A nanobody against a DUF4194 domain protein

The target is a DUF4194 domain-containing protein from a Deltaproteobacteria bacterium.

Target sequence: MNPRDAHALGLLLRFALTRRLRPAENLDYRRLVERLQRDGAFAASFGELADGMGLIVLSTDDYGVILGCRDDSPFSMRLTDFRTSMKSDDRVLYGLILLTIASWCFPRASELDDYGEGVRRLSVPDVTGHLIELSERLAENADRDAAADHPELRQAWRIVLEGAASKPTASGRRTSTTLAGRVKYTLQKLAEHGLLVPAGDDKKESFKTTRAFRTQLRDLTANEAFALVRAASAVDEDL

Starting nanobody, numbered sequentially along the chain: EVQLVESGGGVVQPGGSLRLSCVASRISFKIYVMAWYRQTPGNQRDWLATIFRKGRSTYADSVKGRFTVSRDNAKNTVYLQMNSLRPEDTALYYCRDSVYDYWGQGTLVTVSS

The predicted pose of the binder on its target:
């Protein structure tokens, strides 16, 4: 493979990893996509390059090269990476949203470990509703048992319950951001990075889990906070 | 699309009682949090009470002790029991799904001699 072909493969990979960039918007990208479609040797080399990087070429179309990520790919966004730019309140709320999805979609710990199975559907309404009920139960448990009072969970469930109560501010001004809107934003961000897949009739509010999402979520649930969340979720089964 | 419908408004004497209902229909999900508001002409809607699916409720100071919110989850219905009504309780009363910010059309309560 000559140096010019190696550069072309690298450039095509860079374009394919650039979110929202399309061949119609970049002449070099368009030319490389056309070459990928016409030149079998170039396509084979690109496939091998992607595979070596933990990526899978899913398709090539007018929107460009669509890549999938293998498990543990360094090019996938990790769940913990979303936290680094968040303020404290948003960070703890994000954490509770993830634990809520874990408890809702995978109510038994073994379901997080089930490779190739455990694709679950989730929607903004279902996650939001479970988040509220879970927050009520976490608060009740913490009132009854000091061992159940976890500082970051308490910060998070207070945000949830205060937002859901819809009390007016001292100024009388109402917040424009609802709890469901914050859940929707979170799920859409995860989908933009391939951790969820838009699905069903409402692709803005309905999603499927991926294996990458499940694997990363399992790592995040091996802690005391999730043990408290799971205990609170198990009581909901009696209702 | 979710539809919230209030009913039970009317004319009542001071000191009287009314029970408002809010029925939610066309729902693909559980109703987790409902709230009651009221509005007089030229003013913002005032929050009165909120009730969670499991029955936990909170009230504005202006109605605490006189108004009671309750719900029947099997019927997707929330109630506002209003006792010891005063002329200043005259308003258009709304229910709201606090999670998705859906509103009903309102039901008029008039408290007058």
């Amino acid at each position: 493979m000559n140096p010019r072909d190696a550069h072309a493969l690298g450039l095509l990979l860079r374009f394919a990893l650039t979110r929202r960039l399309r061949p119609a918007e970049n002449l070099d990208y368009r030319r490389l996509v056309e070459r990928l479609q016409r030149d079998g040797a170039f396509a084979a080399s690109f496939g091998e390059l992607a595979d070596g990087m933990g990526l899978i070429v899913l398709s090539t179309d007018d929107y460009g090269v669509i890549l999938g990520c293998r498990d543990d790919s360094p090019f996938s966004m990790r769940l913990t990476d979303f936290r680094t730019s968040m303020k404290s309140d948003d960070r703890v709320l994000y954490g509770l949203i993830l634990l809520t999805i874990a408890s809702w979609c995978f109510p038994r710990a073994s379901e997080l470990d089930d490779y190739g199975e455990g694709v679950r559907r989730l929607s903004v309404p279902d996650v939001t509703g479970h988040l509220i009920e879970l927050s009520e139960r976490l608060a009740e448990n913490a009132d009854r048992d000091a061992a159940a009072d976890h500082p970051e969970l308490r910060q998070a469930w207070r945000i949830v319950l205060e937002g859901a109560a819809s009390k007016p501010t001292a100024s009388g001004r109402r917040t424009s951001t609802t709890l469901a809107g914050r859940v929707k934003y979170t799920l859409q961000k995860l989908a933009e990075h391939g951790l969820l897949v838009p699905a069903g009739d409402d692709k803005k509010e309905s999603f499927k889990t991926t294996r990458a999402f499940r694997t990363q979520l399992r790592d995040l649930t091996a802690n005391e906070a999730f043990a408290l969340v799971r205990a609170a979720s198990a009581v909901d089964e009696d209702l | 699309e979710v539809q919230l419908v209030e009913s039970g408004g009317g004319v009542v004497q001071p000191g009287g009682s009314l029970r408002l209902s809010c029925v939610a229909s066309r729902i693909s999900f559980k109703i987790y949090v409902m709230a009651w508001y009221r509005q007089t002409p030229g003013n913002q809607r005032d929050w009165l009470a909120t009730i969670f699916r499991k029955g936990r409720s909170t009230y504005a100071d202006s109605v605490k002790g006189r108004f009671t919110v309750s719900r029947d989850n099997a019927k997707n219905t929330v109630y506002l029991q209003m006792n010891s009504l005063r002329p200043e309780d005259t308003a258009l009363y709304y229910c709201r799904d606090s999670v998705y910010d859906y509103w009903g059309q309102g039901t008029l309560v008039t408290v007058s001699s």

All structures and binding effects here are computed, and experiments would be needed to confirm them.

What does aspartate in place of Tyr100, in the nanobody's CDR3 loop, do? The variant ranks worse than the starting design, our first baseline. The tyrosine rests against the target's Pro125 and Ala180, while the aspartate variant cannot be placed reliably. A short, charged side chain is probably a poor substitute for a ring on this nonpolar patch.

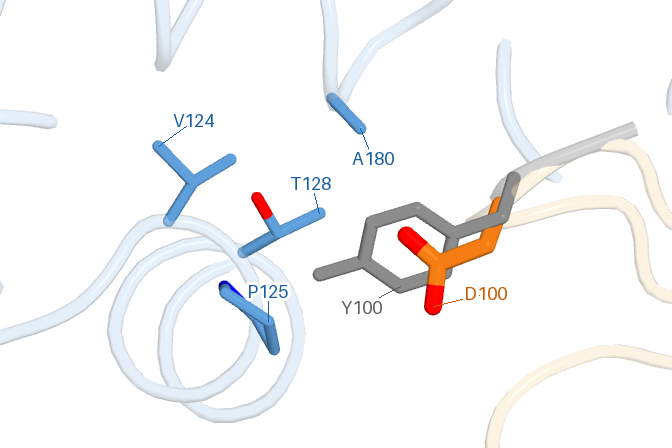
Aspartate in place of Tyr100, overlaid on the earlier pose near Pro125 and Ala180, with the old side chain gray, the new one orange and target residues blue. These views use one predicted model apiece and draw its polar contacts as dashes; the text follows the consensus of the predictions, so the two can differ.

How does valine in place of Phe52, in CDR2, fare? It is expected to be a weaker binder. The phenylalanine lies among the target's Ile132, Glu136, Leu161 and Ala164, and with valine no dependable pose emerges. Valine is hydrophobic too, but presumably too small to span this surface.

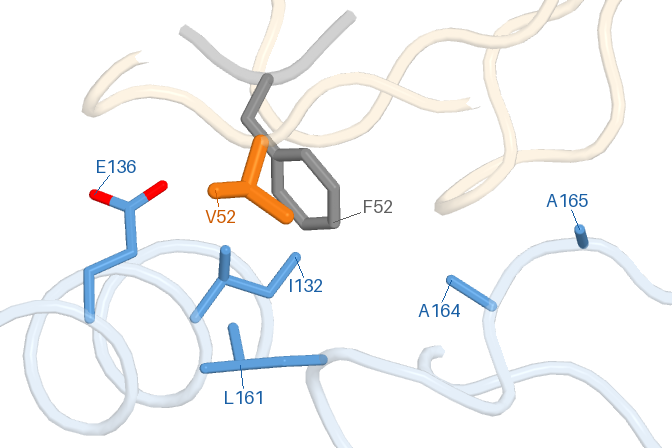
Valine in place of Phe52, with the target's Ile132, Glu136, Leu161 and Ala164.

What about proline in place of Arg53, the next residue along? This is less likely to bind, by the model. The arginine only grazes the target's Glu133, yet the proline variant has no clear position on the target. So slight a contact hardly explains the result, though proline's rigid backbone may distort the loop.

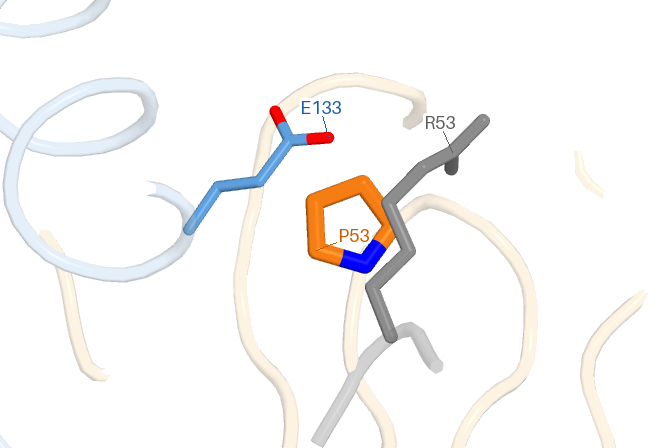
Proline in place of Arg53, with the target's Glu133.

What happens with threonine in place of Ser98, in CDR3? The design ranks better, and becomes the baseline. Serine just brushes the target's Ala164 and Ser166, whereas threonine hydrogen-bonds to the backbone of Ala164, perhaps because its extra methyl group helps orient the hydroxyl. The binder's Tyr32 also gains contact with the target's Ile132, and its Asp101 with Thr178, while its Val99 leaves Thr128 and its Tyr100 leaves Pro125.

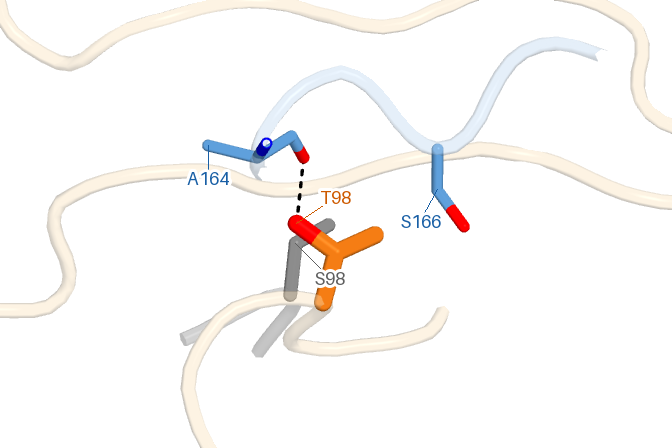
Threonine in place of Ser98, with the target's Ala164 and Ser166.

What comes of phenylalanine in place of Tyr100? A weaker binder is expected. In this baseline the tyrosine touches the target's Ala180, and phenylalanine keeps that contact while adding Pro125 and Thr128. The contacts do not explain the drop, a reminder that touching more of the target need not improve a design.

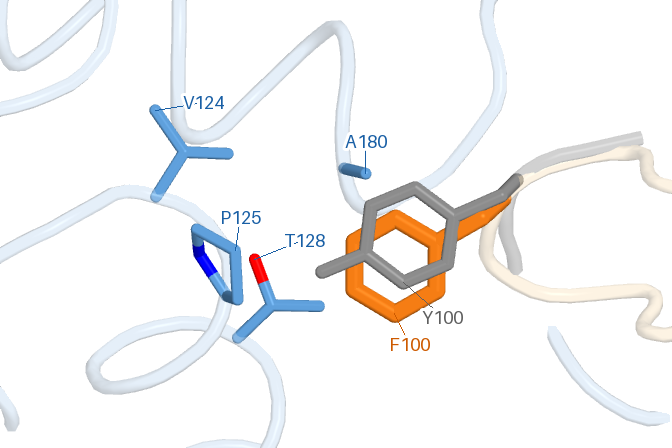
Phenylalanine in place of Tyr100, with the target's Pro125, Thr128 and Ala180.

How does the design respond to leucine in place of Lys54, in CDR2? It is more likely to bind, by the model, so Leu54 joins Thr98 in the baseline. The lysine holds a positive charge near the target's equally positive Arg137. Leucine lies against Arg137 and Glu136, and its backbone hydrogen-bonds to Glu136. The gain plausibly comes from trading repulsion for contact with the carbon stems of these side chains.

The pose also shifts. The binder's Lys30 forms salt bridges with the target's Glu133 and Asp236, and its Arg53 settles against Glu133. Meanwhile the binder's Tyr32 leaves Ile132, its Val33 leaves Ala164, and its Thr98 loses the recently gained hydrogen bond.

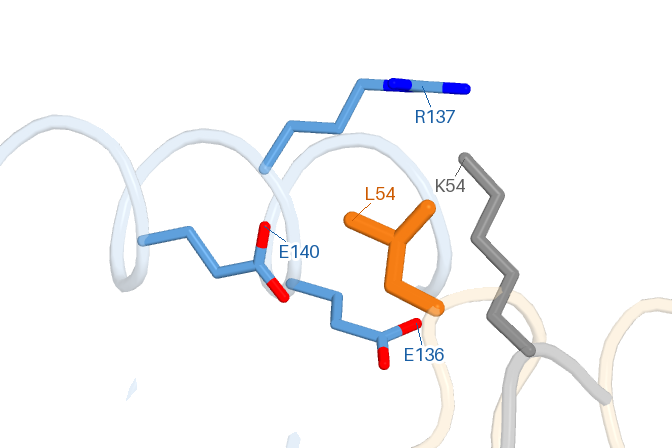
Leucine in place of Lys54, with the target's Glu136, Arg137 and Glu140.

Where does asparagine in place of Phe52 lead? The variant ranks far worse. The ring now covers the target's Ala165 as well as Ile132, Glu136, Leu161 and Ala164, and with asparagine the pose becomes uncertain. A small polar amide seems ill suited to this mostly nonpolar site.

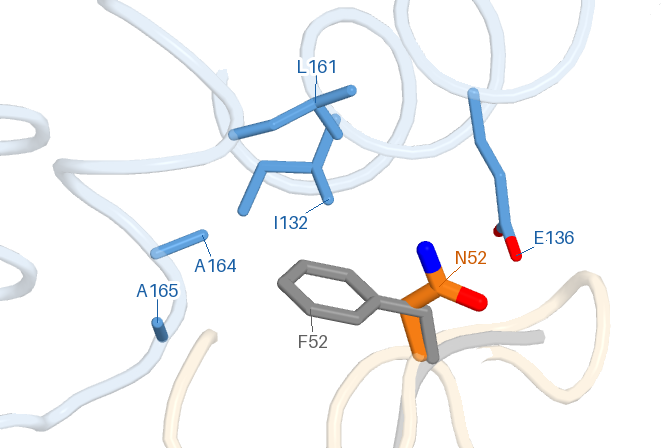
Asparagine in place of Phe52, overlaid on the earlier pose near the target's Ile132, Leu161, Ala164 and Ala165.

What is the effect of arginine in place of Ala35, in CDR1? This is expected to be a much weaker binder. Alanine makes only glancing contact with the target's Ser166. Arginine forms a salt bridge with Glu136, but in a different pose, which suggests that the long side chain does not fit the baseline's arrangement.

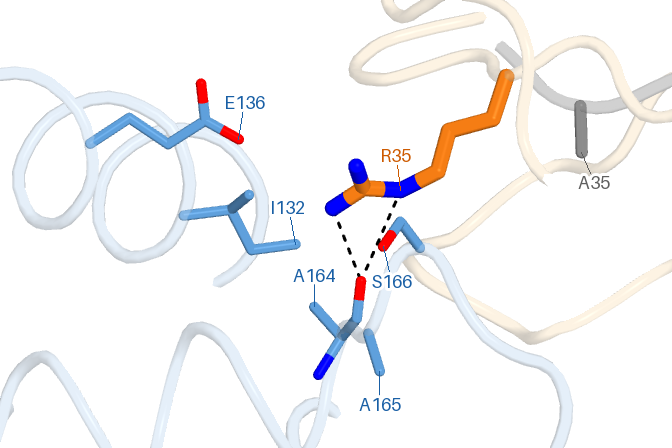
Arginine in place of Ala35, with the target's Glu136, Ala165 and Ser166.

What does phenylalanine in place of Tyr100 do on the current baseline? It is far less likely to bind, by the model. Tyrosine now sits against the target's Pro125 and hydrogen-bonds to Asp126. Phenylalanine touches Pro125 and Ala180 but has no hydroxyl to offer Asp126. The binder's Lys30 also loses Asp236 and its Arg53 loses Glu133, although its Val33, Trp47 and Arg56 gain contacts. The missing bond may add to the penalty, but cannot be the whole story, since this edit also hurt before that bond appeared.

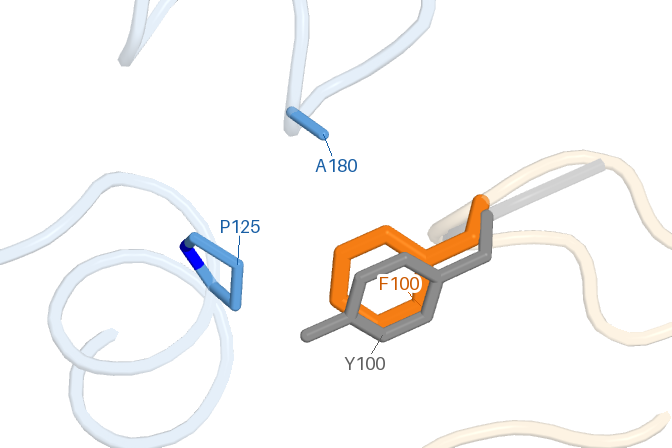
Phenylalanine in place of Tyr100, with the old binder overlaid on the new pose near the target's Pro125 and Ala180.

And lysine in place of Phe52? The result ranks far worse, with no trustworthy pose. Lysine could in principle pair with the target's Glu136, but its flexible, charged chain is unlikely to cover Ile132, Leu161, Ala164 and Ala165 as the ring does. Together with valine and asparagine, it suggests that this site needs both bulk and nonpolar character.

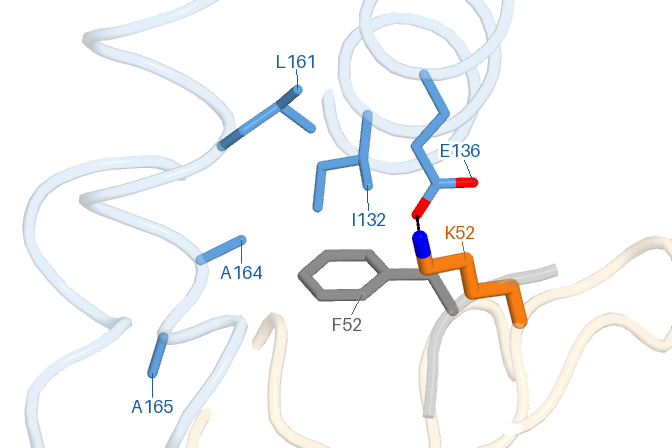
Lysine in place of Phe52, with the target's Ile132, Glu136, Leu161 and Ala164.

How does isoleucine in place of Val33, in CDR1, turn out? A much weaker binder is expected. Valine nestles against the target's Ile132, and the isoleucine variant cannot be positioned with confidence. The side chains differ by just one carbon, so the space here may be tight.

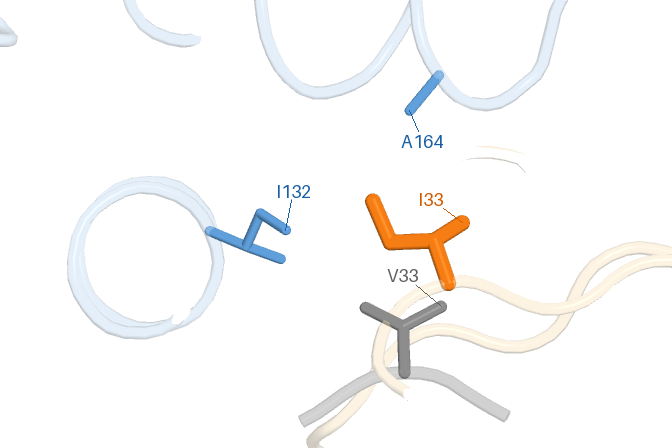
Isoleucine in place of Val33, with the target's Ile132 and Ala164.

What follows from glutamine in place of Arg53? The design ranks far worse. In this baseline the arginine lies against the target's Glu133 and forms a salt bridge with it, despite the like charge of Arg137 nearby, while its backbone hydrogen-bonds to Glu136. Glutamine keeps only the backbone bond. The binder's Arg56 gains a salt bridge to Glu140, and its Lys30 loses the one to Asp236. Letting go of Glu133 is a likely cost.

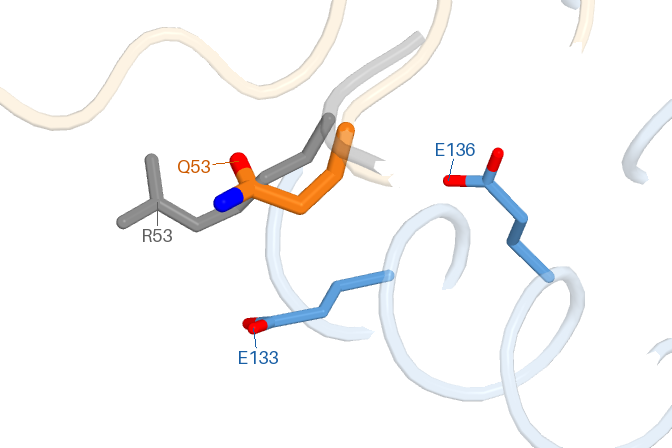
Glutamine in place of Arg53, with the target's Glu133 and Glu136.

What about lysine in place of Tyr32, in CDR1? By the model, it is far less likely to bind. The tyrosine lies across Gly129 and Glu133 on a target helix. Lysine forms a salt bridge with Glu133, but the pose moves: the binder's Lys30 loses Glu133 and Asp236, and its Arg56 loses a backbone bond to Glu136, while its Val99 gains one to Arg174. The new charge pair apparently cannot make up for a flat ring over the surface that glycine leaves open.

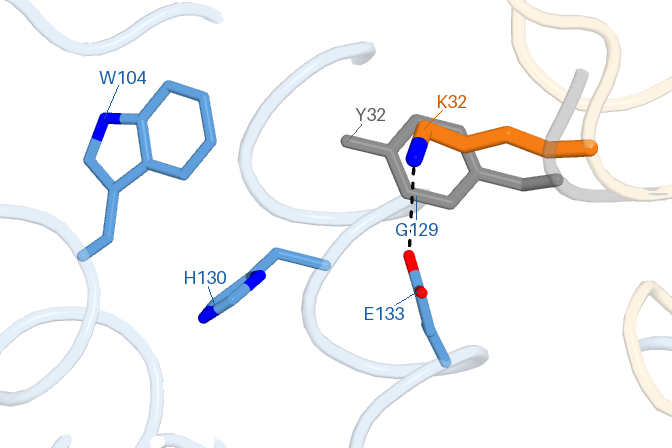
Lysine in place of Tyr32, with the target's Gly129, His130 and Glu133.

How does serine in place of Arg53 compare? It ranks about the same, and the baseline keeps arginine. Serine replaces the salt bridge to the target's Glu133 with a hydrogen bond, and retains the backbone bond to Glu136. Engaging Glu133 therefore seems to matter more than carrying a positive charge. The binder's Lys30 again loses Asp236, so that pairing appears dispensable.

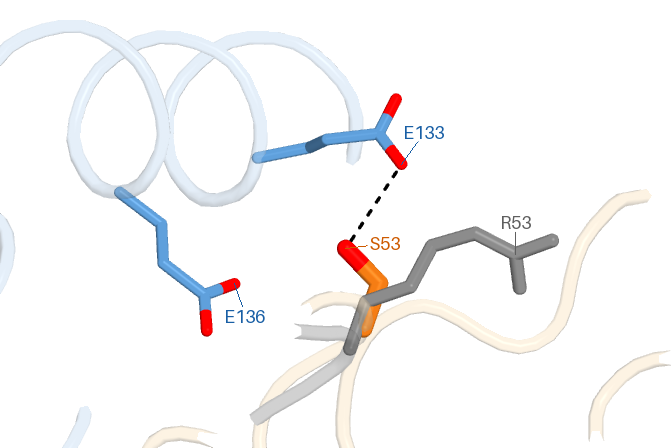
Serine in place of Arg53, with the target's Glu133 and Glu136.

What happens with serine in place of Val99, in CDR3? This is expected to be a much weaker binder. Valine rests on the target's Pro125 and Gly129, whereas serine finds no lasting contact. The pose shifts, taking the binder's Lys30 away from Glu133 and Asp236 and its Val33 away from Ile132. This small nonpolar contact may help hold the other residues in position.

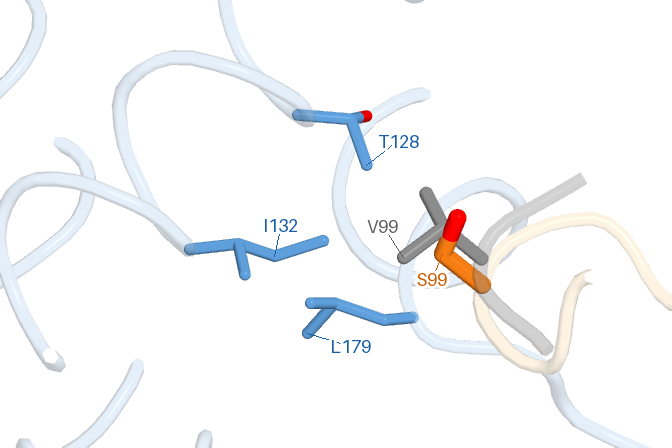
Serine in place of Val99, with the old binder overlaid on the new pose near the target's Thr128, Ile132 and Leu179.

What does asparagine in place of Arg53 bring? It ranks worse. Like glutamine, it keeps the backbone bond to the target's Glu136 but loses Glu133, and a new salt bridge from the binder's Arg56 to Asp143 does not make up the difference. This fits the idea that position 53 needs to engage Glu133, though the contacts do not explain why glutamine costs more.

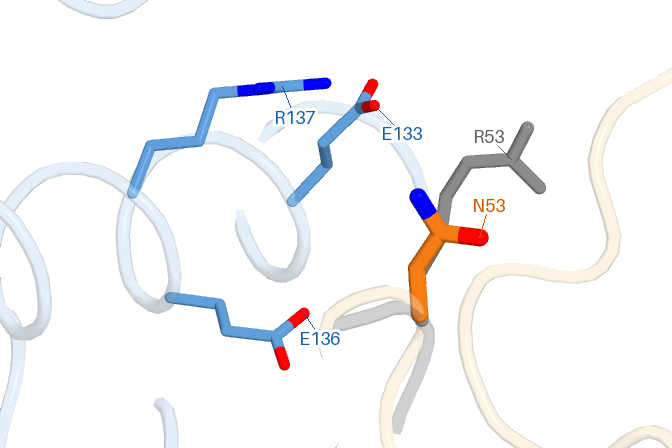
Asparagine in place of Arg53, with the target's Glu133, Glu136 and Arg137.

The best design overall carries threonine in place of Ser98 and leucine in place of Lys54. It ranks far better than the start, and its predicted interface is moderately confident.

Final sequence: EVQLVESGGGVVQPGGSLRLSCVASRISFKIYVMAWYRQTPGNQRDWLATIFRLGRSTYADSVKGRFTVSRDNAKNTVYLQMNSLRPEDTALYYCRDTVYDYWGQGTLVTVSS

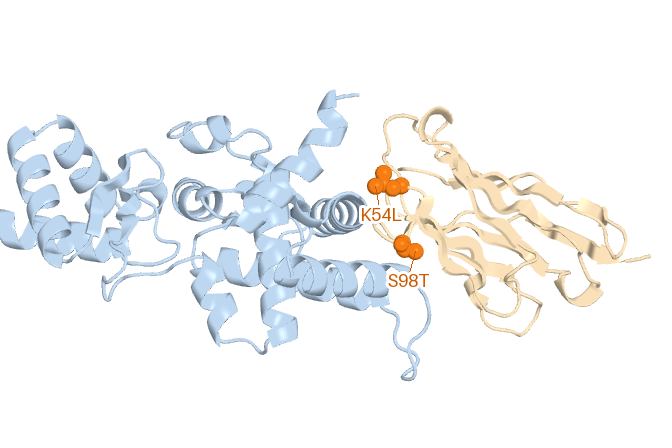
The final complex, with the target pale blue, the binder pale orange and the side chains that differ from the start as orange spheres.

For this target, the predictions favor a binder that covers its nonpolar patches with closely fitting side chains. That means Phe52 over the target's Ile132, Leu161, Ala164 and Ala165, compact Val33 against Ile132, Tyr32 over Gly129, and Val99 beside Pro125. Binder position 100 does best as tyrosine, which touches Pro125 and hydrogen-bonds to Asp126. Threonine is preferred to serine at 98, although its hydrogen bond is absent from the final pose.

Along the target's charged helix, the predictions favor arginine or serine at binder position 53 to engage Glu133, which the binder's Lys30 also reaches, and uncharged leucine at 54 beside Arg137. The backbone of binder residues 53 to 56 hydrogen-bonds to Glu136, while the binder's Thr50 and Trp47, untested here, meet the target from Ala165 to Lys167. The changes to avoid are smaller or polar side chains at 52, extra bulk at 33 or 35, proline or an amide at 53, serine at 99, loss of either tyrosine, and salt bridges gained at the expense of the existing pose.